User: Which surface of the target does this antibody Fv cover? The target is a cyclic-phosphate processing Receiver domain-containing protein from Rubrobacter.

Target sequence: METRNQNAAESPVRLWLDDLRPVPDGWTWVKTVEEAVSLIENGRVAEASLDHDLGEGTQEGHRLVLWMAEHGLWPSEAISVHSSNPPGAERMCAVIERYGPYRRIRGTRRFVAVM

Starting design: VH: EVQLVQSGAEVKKPGASVKVSCKASGYDFEYSIMYWVRQAPGQGLEWIGEIDAWDGKTNFNEKFKSRATLTVDTSTSTAYLELSSLRSEDTAVYYCARGLNFSYWGQGTLVTVSS VL: DIQMTQSPSSLSASVGDRVTITCKASQNINNWLAWFQQKPGKAPKGLIYSASSLLSGVPSRFSGSGSGTDFTLTISSLQPEDFATYYCQQQYSGRSTFGQGTKVEIK

Predicted structure:
């Protein structure tokens, strides 16, 4: 008889990186690149949605995407960019498309895992 | 394999300028950030600045901002540091480094400034 | 700019000793702290990123800890090849800075 135990170590994480926009139901809200890196390093992030502009005094979201590319550590199922900053969003999408293990959903800034 | 190969040693007089090159290979140059660091003889490491090869955006140590210029040439995968109005205290080994973790370093370029 | 202060500036130790080097930031840098090793005449070599994560190929005797403003590099059992100068670096802001270095010498 298996006990269902819903904790961060056993459940897939849906990561929402945004300093202002409210987190969707069922997602984990982080406001900084550093917080996002901490979760991704643990290998439990299934999906992430990333903003570019994260406020003054902290790193912008494209730095997270560069970090993921450098380390080969990616959300296992999907990644999206929800920024309203077109140059920043374009940079993030370009890196995700080049280095991420995904295909882009046509006409969107959403990328889903290949396989 | 990632390689950063820097230009040769330079001897300059005070008031002159120097331009150090850093030719990169083994990675997608335009998707990465190049960092510049120097080290005076017997001294520690000093961050000069960085350039994002994607759009040419730079950040500088305030100490160098008025005298340092960072550029890239994506067609040759080469980054450049130019330091003007040289002084004797600018005598140092100048390094380029690539990646958010400074994982790959050039061999260093000795610049000697003497009267 | 964020100032990084290392302690001590130098130390003498024997093979097999436990060595501890500290690094203090002038403001909160969360865990965006890296450690480097440098031997004379060589470019620096990365050891640790994100305060505690070892880079590939770095021996497990190296460890890092800390967050916020206070960080520590520990070498659990010093080896002959570990005599070098060690630097911390903050990577929190887009205007990175290094500590002044700690020289580890054989005694």
């Amino acid at each position: 008889m298996e006990t269902r135990n819903q904790n961060a170590a056993e459940s897939p994480v849906r990561l929402w990186l945004d300093d202002l926009r409210p987190v969707p139901d069922g997602w984990t809200w982080v406001k900084t690149v550093e917080e996002a890196v901490s979760l991704i390093e643990n290998g439990r992030v299934a999906e992430a949605s990333l903003d570019h502009d994260l406020g003054e005094g902290t790193q912008e979201g494209h730095r997270l995407v560069l970090w993921m590319a450098e380390h080969g550590l990616w959300p296992s199922e999907a990644i999206s960019v929800h920024s309203s900053n077109p140059p920043g969003a374009e940079r993030m999408c370009a890196v995700i498309e080049r280095y991420g293990p995904y295909r882009r959903i046509r006409g969107t800034r959403r990328f889903v895992a290949v396989m | 394999e990632v390689q950063l190969v820097q230009s040769g040693a330079e001897v300059k007089k005070p008031g002159a300028s120097v331009k150090v090159s850093c030719k990169a290979s083994g990675y997608d140059f335009e998707y990465s950030i190049m960092y510049w660091v120097r080290q005076a003889p017997g001294q520690g490491l000093e961050w000069i600045g960085e350039i994002d090869a994607w759009d040419g955006k730079t950040n500088f140590n305030e100490k160098f901002k008025s005298r340092a210029t960072l550029t890239v040439d994506t067609s040759t995968s080469t980054a450049y540091l130019e330091l003007s109005s040289l002084r004797s205290e600018d005598t140092a080994v100048y390094y380029c480094a690539r990646g958010l973790n400074f994982s790959y370093w050039g061999q260093g370029t000795l610049v000697t400034v003497s009267s | 700019d964020i100032q990084m202060t290392q302690s001590p500036s130098s130390l003498s130790a024997s093979v097999g000793d436990r060595v501890t080097i500290t690094c203090k930031a002038s403001q909160n840098i969360n865990n965006w702290l890296a450690w480097f090793q440098q031997k004379p005449g060589k470019a620096p070599k990365g050891l640790i990123y994100s305060a505690s994560s070892l880079l590939s190929g770095v021996p497990s005797r190296f460890s890092g800890s800390g967050s916020g403003t206070d960080f520590t590099l520990t070498i659990s059992s010093l080896q002959p090849e570990d005599f070098a100068t060690y630097y911390c670096q903050q990577q929190y802001s887009g205007r990175s800075t290094f500590g002044q270095g700690t020289k580890v010498e054989i005694k």

Reply: The site is a mostly helical surface with a short stretch of loop, mixing charged and hydrophobic side chains. Every structure and outcome here is a prediction, with no affinity measurement behind it. Antibody residues are marked heavy or light and numbered sequentially along each chain.

User: The starting design is the running best. What does the swap heavy E50K do?

Reply: The starting design has no reliable pose, so no contacts can be assigned to heavy Glu50 in CDR-H2. Reversing its charge is predicted to be harmful. The variant's placement is also uncertain, leaving the cause unknown.

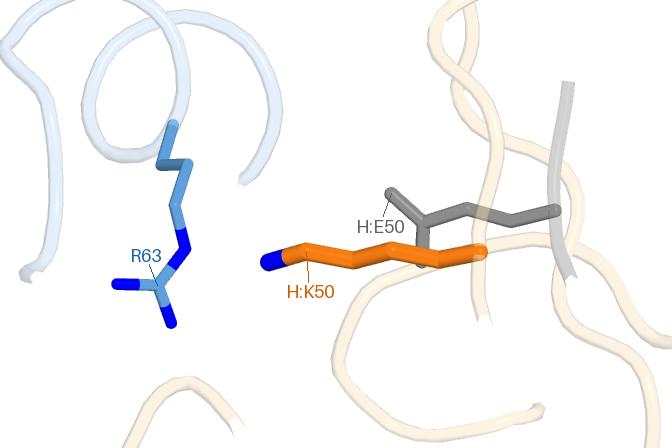
Heavy E50K is shown with target Arg63, with the old side chain gray, the new one orange and the target blue. Dashes in these pictures mark polar contacts in a single prediction; the discussion ignores those that don't recur across predictions.

User: How about heavy G99K with light S53R?

Reply: Heavy Gly99 in CDR-H3 and light Ser53 in CDR-L2 have no known partners in this design. Adding these long, positive side chains is predicted to be deleterious, and no dependable pose emerges to explain why.

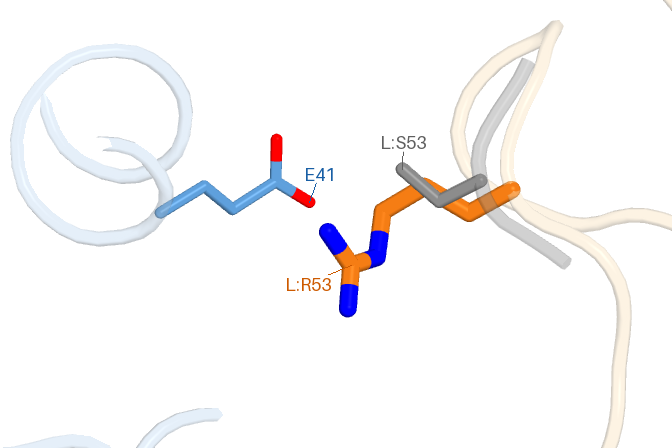
Light S53R is shown with target Glu41.

User: And heavy R98G with heavy G99R?

Reply: This moves an arginine one step along CDR-H3, where the original contacts are unknown. The shift is predicted to be harmful, and the antibody's position stays unresolved.

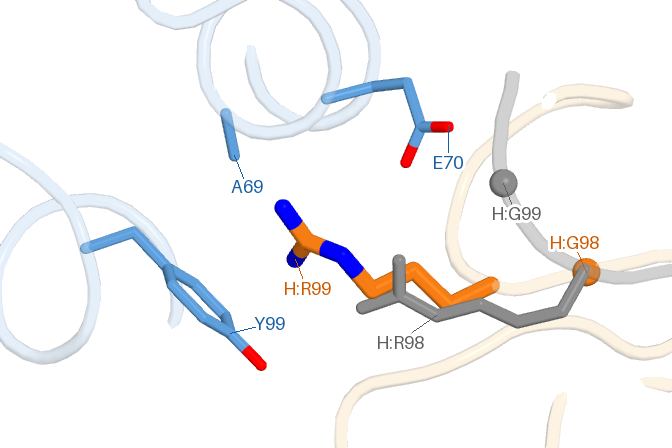
Heavy R98G and G99R appear with target Ala69, Glu70 and Tyr99, with the old binder laid onto the new pose.

User: What about heavy R98F with heavy N101D?

Reply: Heavy Arg98 and Asn101, both without assignable contacts, give way to an aromatic ring and an acid in CDR-H3. The pair is predicted to be deleterious, with no trustworthy interface to suggest a reason.

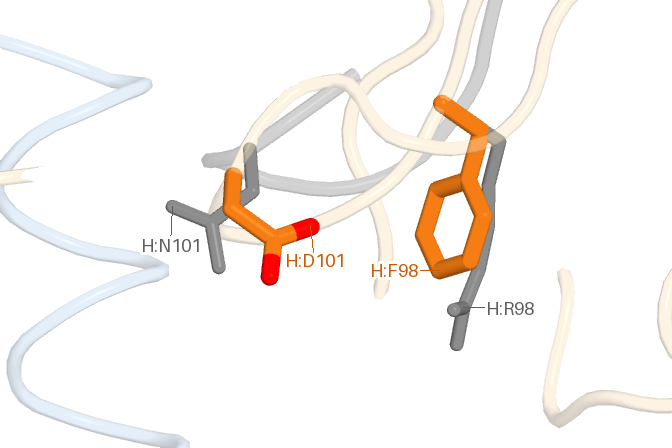
Heavy R98F and N101D appear with the old binder laid onto the new pose and no target residue near enough to draw.

User: What happens with heavy Y31M and light Y49L?

Reply: Heavy Tyr31 is in CDR-H1 and light Tyr49 in the framework, their partners undetermined. Trading both rings for nonaromatic, hydrophobic side chains is predicted to be harmful. The pose remains uncertain.

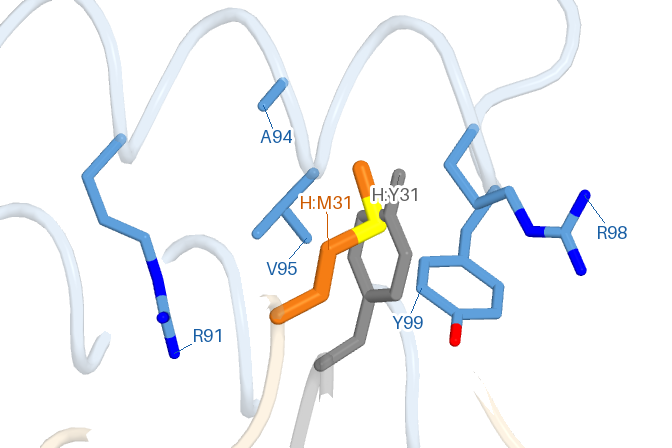
Heavy Y31M is shown with target Arg91, Ala94, Val95, Arg98 and Tyr99.

User: And heavy Y31R with light Y49I?

Reply: The same tyrosines, still without defined contacts, become a positive residue and a branched hydrophobic one. This too is predicted to be harmful, again without a usable pose. The starting design remains the running best.

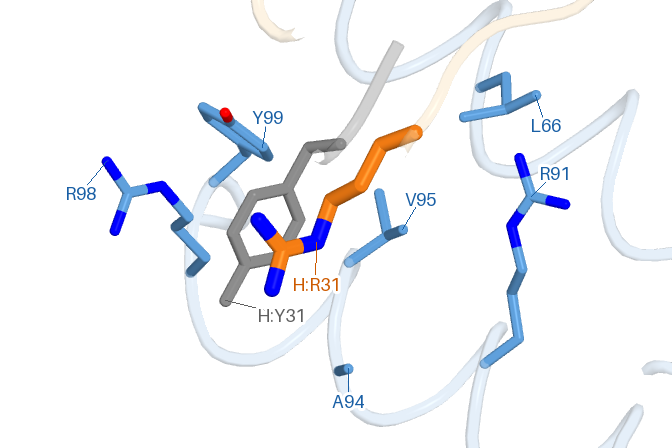
Heavy Y31R is shown with target Leu66, Arg91, Ala94, Val95, Arg98 and Tyr99.

User: What does heavy I33Y do?

Reply: Heavy Ile33 sits in CDR-H1, with no contacts to go on. Tyrosine there is predicted to be strongly beneficial, and the variant becomes the running best. The complex now has a well-defined pose, in which heavy Tyr33 hydrogen-bonds to target His62 and Arg63 and rests against target Arg63 and Leu66.

As a lone swap, it earns the credit. Tyrosine probably suits this mixed patch because its ring covers nonpolar surface while its hydroxyl reaches polar groups, a combination isoleucine cannot offer.

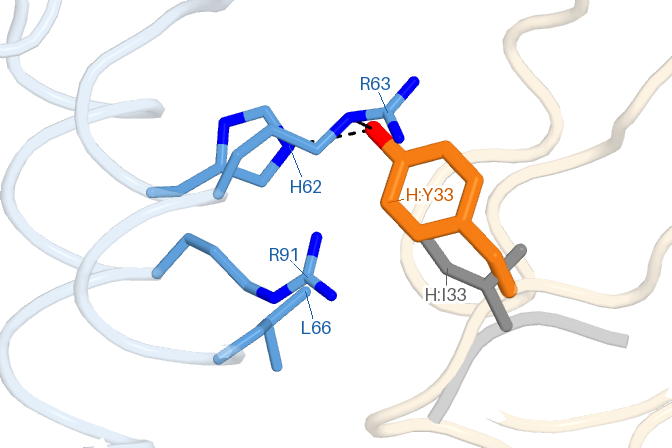
Heavy I33Y is shown with target His62, Arg63, Leu66 and Arg91.

User: With that carried forward, what about heavy E50M and light Y49F?

Reply: Heavy Glu50 forms a salt bridge with target Arg63, and light Tyr49 lies against target His71. Together the swaps are predicted to be severely deleterious, and the pose becomes uncertain. Phenylalanine keeps a ring whereas methionine has no charge, so the missing salt bridge is the likelier cause, though the trial does not separate them.

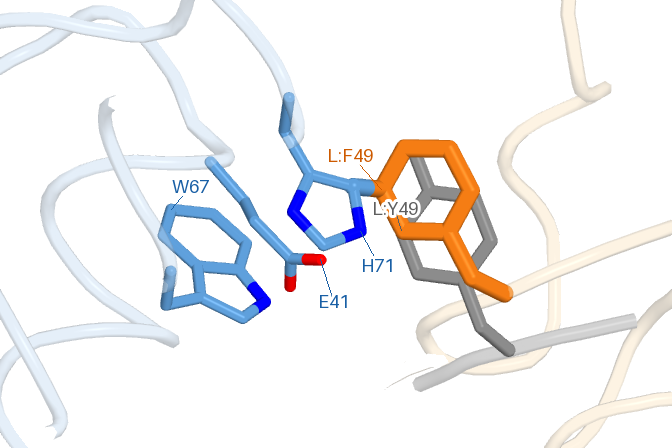
Light Y49F is shown with target Glu41, Trp67 and His71.

User: How do heavy W54D and light Y92Q fare?

Reply: Heavy Trp54 in CDR-H2 covers target Arg91 and Ala94. Light Tyr92 in CDR-L3 leans on and hydrogen-bonds to target Glu34, and has a backbone hydrogen bond with target Gln59. Replacing both is predicted to be very harmful. No clear pose survives, perhaps because smaller polar side chains cannot cover the same surface. Either swap could be responsible.

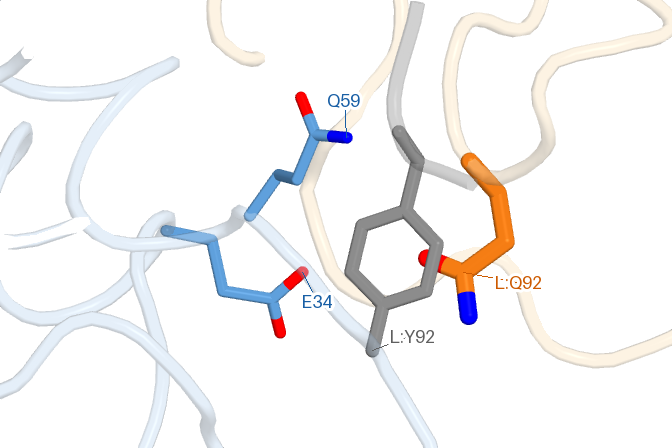
Light Y92Q is shown with target Glu34 and Gln59.

User: What of heavy Y33K with heavy D52S?

Reply: Heavy Tyr33 engages target His62, Arg63 and Leu66, while heavy Asp52 in CDR-H2 makes a salt bridge with target Arg91. This trial is predicted to be highly deleterious, with no settled placement. Adding a positive charge and removing a negative one beside target arginines plausibly hurts, as may losing the ring.

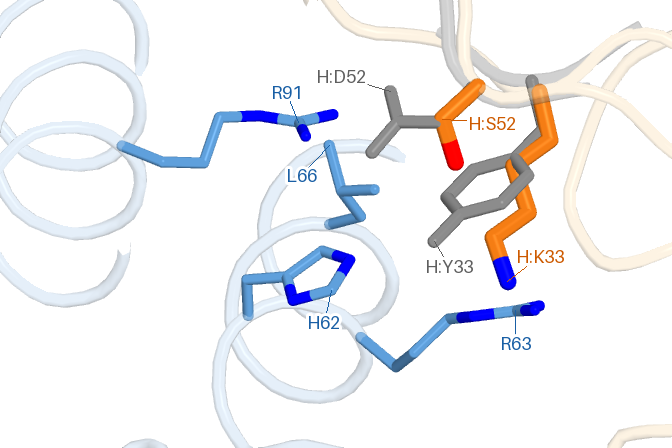
Heavy Y33K and D52S appear with target His62, Arg63, Leu66 and Arg91, with the variant laid onto the earlier design's pose.

User: And heavy G99A with light S53F?

Reply: Heavy Gly99 only grazes target Glu70, as light Ser53 does target Glu41. The combination is predicted to be very harmful, and the pose loses definition. Such faint contacts do not explain that. CDR-H3 may need glycine's backbone freedom, or phenylalanine may crowd the interface.

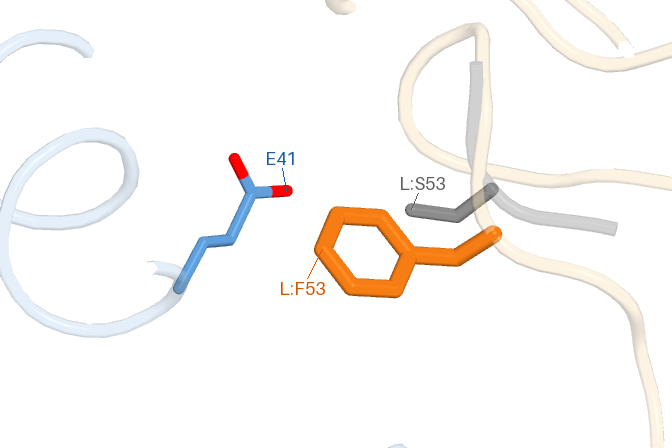
Light S53F is shown with target Glu41.

User: What comes of heavy L100V with light S96Y?

Reply: Heavy Leu100 in CDR-H3 nestles against target Leu66 and Trp67 and has a backbone hydrogen bond with target Glu70. Light Ser96 in CDR-L3 has no lasting contact. The pair is predicted to be helpful, and both swaps join the running best.

Heavy Val100 packs against target Leu66, Trp67 and Glu70, without that backbone bond, and light Tyr96 hydrogen-bonds to target Arg63. Elsewhere, heavy Lys57 gains a salt bridge with target Glu60, and light Tyr49 a hydrogen bond to target His71. Tyrosine's longer reach may help while valine preserves the hydrophobic contact, but neither is tested alone.

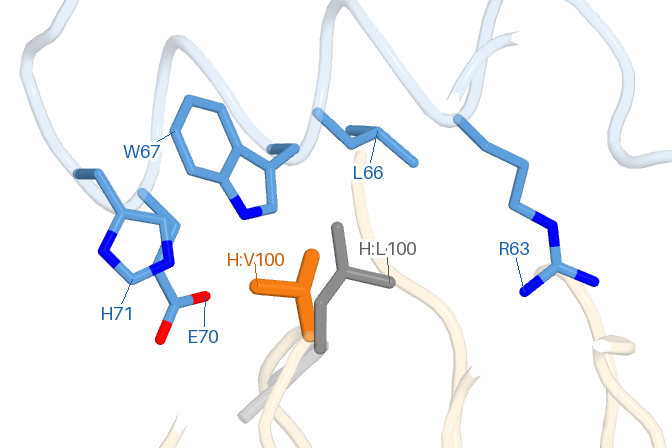
Heavy L100V is shown with target Arg63, Leu66, Trp67, Glu70 and His71.

User: From there, what about heavy Y33L with light Q91E?

Reply: Heavy Tyr33 still meets target His62, Arg63 and Leu66, and light Gln91 in CDR-L3 just brushes target Gln59. Changing them is predicted to be strongly deleterious, leaving no reliable pose. Leucine's side chain cannot make tyrosine's hydrogen bonds, which fits the poorer showing of isoleucine here, although the added light-chain acid may contribute.

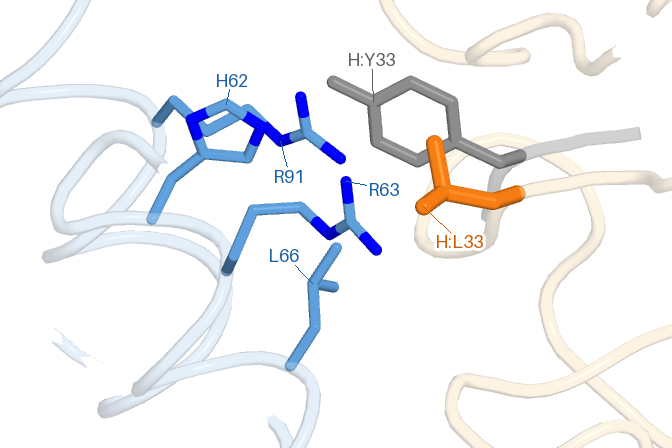
Heavy Y33L is shown with target His62, Arg63, Leu66 and Arg91.

User: How does heavy Y31F with heavy D52M turn out?

Reply: Heavy Tyr31 lies across target Ala94, Val95, Arg98 and Tyr99, with a backbone hydrogen bond to target Arg91. Heavy Asp52 pairs with that same Arg91. The swaps are predicted to be severely harmful, and the antibody can no longer be placed with confidence. Since phenylalanine retains the ring, suspicion falls on the lost acid, though both trials removing heavy Asp52 also change something else.

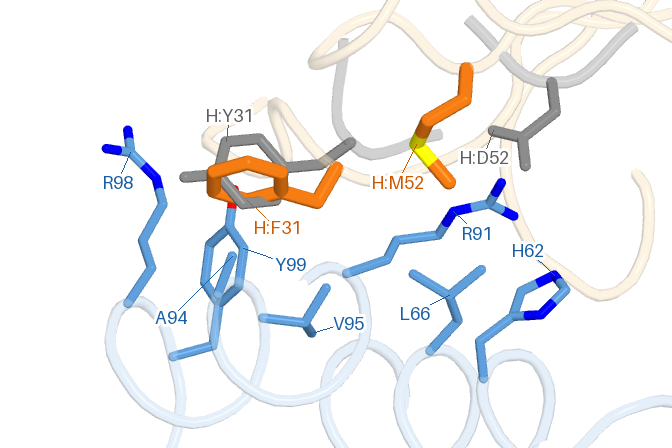
Heavy Y31F and D52M are shown with target residues including Arg91, Ala94, Val95, Arg98 and Tyr99.

User: What does light N30R do alone?

Reply: Light Asn30 in CDR-L1 makes only glancing contact with target Glu34. Arginine is predicted to be harmful here. It rests against target Glu34 without forming a salt bridge, and the bridge between heavy Lys57 and target Glu60 disappears. Confining a flexible, charged side chain without pairing its charge may cost more than the contact returns.

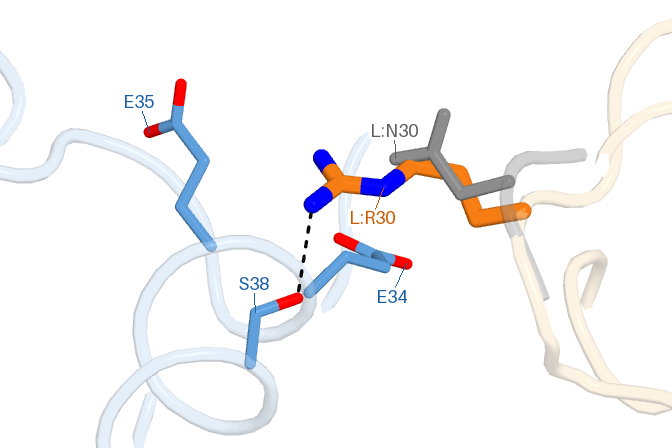
Light N30R is shown with target Glu34, Glu35 and Ser38.

User: And heavy N59T?

Reply: Heavy Asn59 in CDR-H2 scarcely reaches target Arg63. The swap is predicted to be neutral, so the running best stays as it is. Threonine makes no persistent contact, and there is probably little to lose here. The bridge from heavy Lys57 to target Glu60 vanishes again, suggesting that its loss alone does not explain the light N30R result.

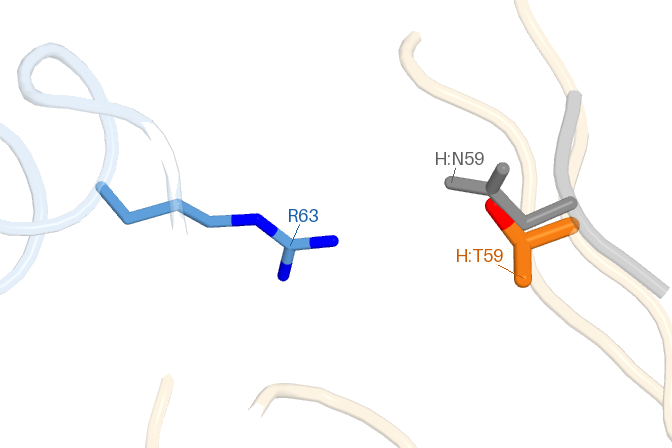
Heavy N59T is shown with target Arg63.

User: What about light N30Y with light S50R?

Reply: Light Asn30 skims target Glu34, and light Ser50 in CDR-L2 hydrogen-bonds to target Glu41. This pair is predicted to be highly beneficial and enters the running best.

Light Tyr30 lies against target Glu34. Light Arg50 forms salt bridges with target Glu34 and Glu41 and stretches over target Val37 and Trp67. Light Trp32 also gains contact with target Trp67, while light Tyr92 stops packing against target Glu34. Arginine at light position 50 probably fits because its tip pairs with acids while its stem meets nonpolar surface. Tyrosine at light position 30 may supply packing without the unpaired charge of arginine there. Their separate shares are unknown.

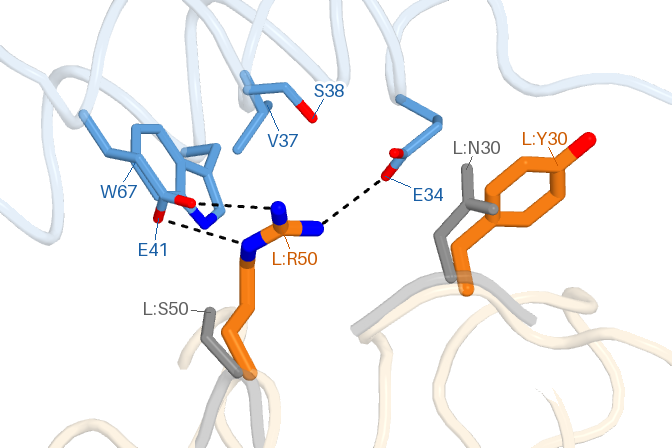
Light S50R and N30Y are shown with target Glu34, Val37, Ser38, Glu41 and Trp67.

User: Which design is best overall?

Reply: It is the one carrying heavy I33Y and L100V with light N30Y, S50R and S96Y. Relative to the start, this set is predicted to be strongly beneficial, and the modelled interface is well defined.

Final design: VH: EVQLVQSGAEVKKPGASVKVSCKASGYDFEYSYMYWVRQAPGQGLEWIGEIDAWDGKTNFNEKFKSRATLTVDTSTSTAYLELSSLRSEDTAVYYCARGVNFSYWGQGTLVTVSS VL: DIQMTQSPSSLSASVGDRVTITCKASQNIYNWLAWFQQKPGKAPKGLIYRASSLLSGVPSRFSGSGSGTDFTLTISSLQPEDFATYYCQQQYSGRYTFGQGTKVEIK

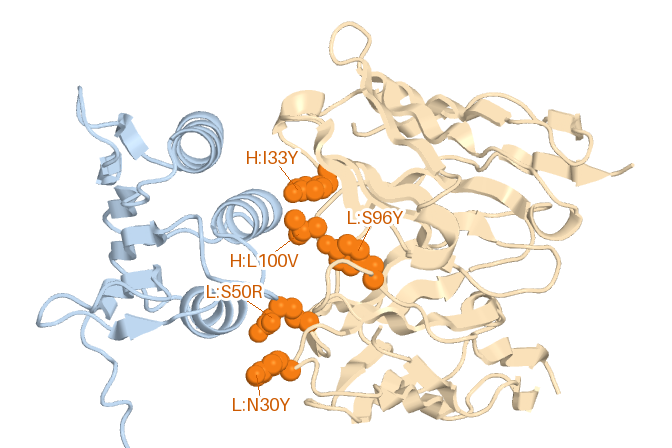
The whole final complex is shown with the target pale blue, the binder pale orange and side chains that differ from the start as orange spheres.

User: What does this target want from a binder?

Reply: The predictions most clearly favor tyrosine at heavy position 33, offering a ring and a hydroxyl to target His62, Arg63 and Leu66.

Around it, they favor charges matched locally. Heavy Glu50, Asp52 and Asp28 pair with target Arg63, Arg91 and Arg98, respectively. On the acidic side, heavy Arg98 meets target Glu70, and light Arg50 spans target Glu34 and Glu41.

They also favor a compact hydrophobic residue, heavy Val100, over target Leu66 and Trp67, with aromatic side chains across the site. Heavy Tyr31 and Trp54 cover the helix around target Ala94, and light Tyr30 and Trp32 cover the region of target Glu34. Light Tyr49 and Tyr96 hydrogen-bond to target His71 and Arg63, respectively. These roles rest mostly on modelled contacts and paired swaps, so they are less certain individually.

The predictions argue against removing the acids that face target arginines, exchanging interface rings for nonaromatic side chains, and enlarging heavy Gly99 and light Ser53 together. Nor do they reward just any arginine near an acid: the favored one reaches its partners and forms salt bridges.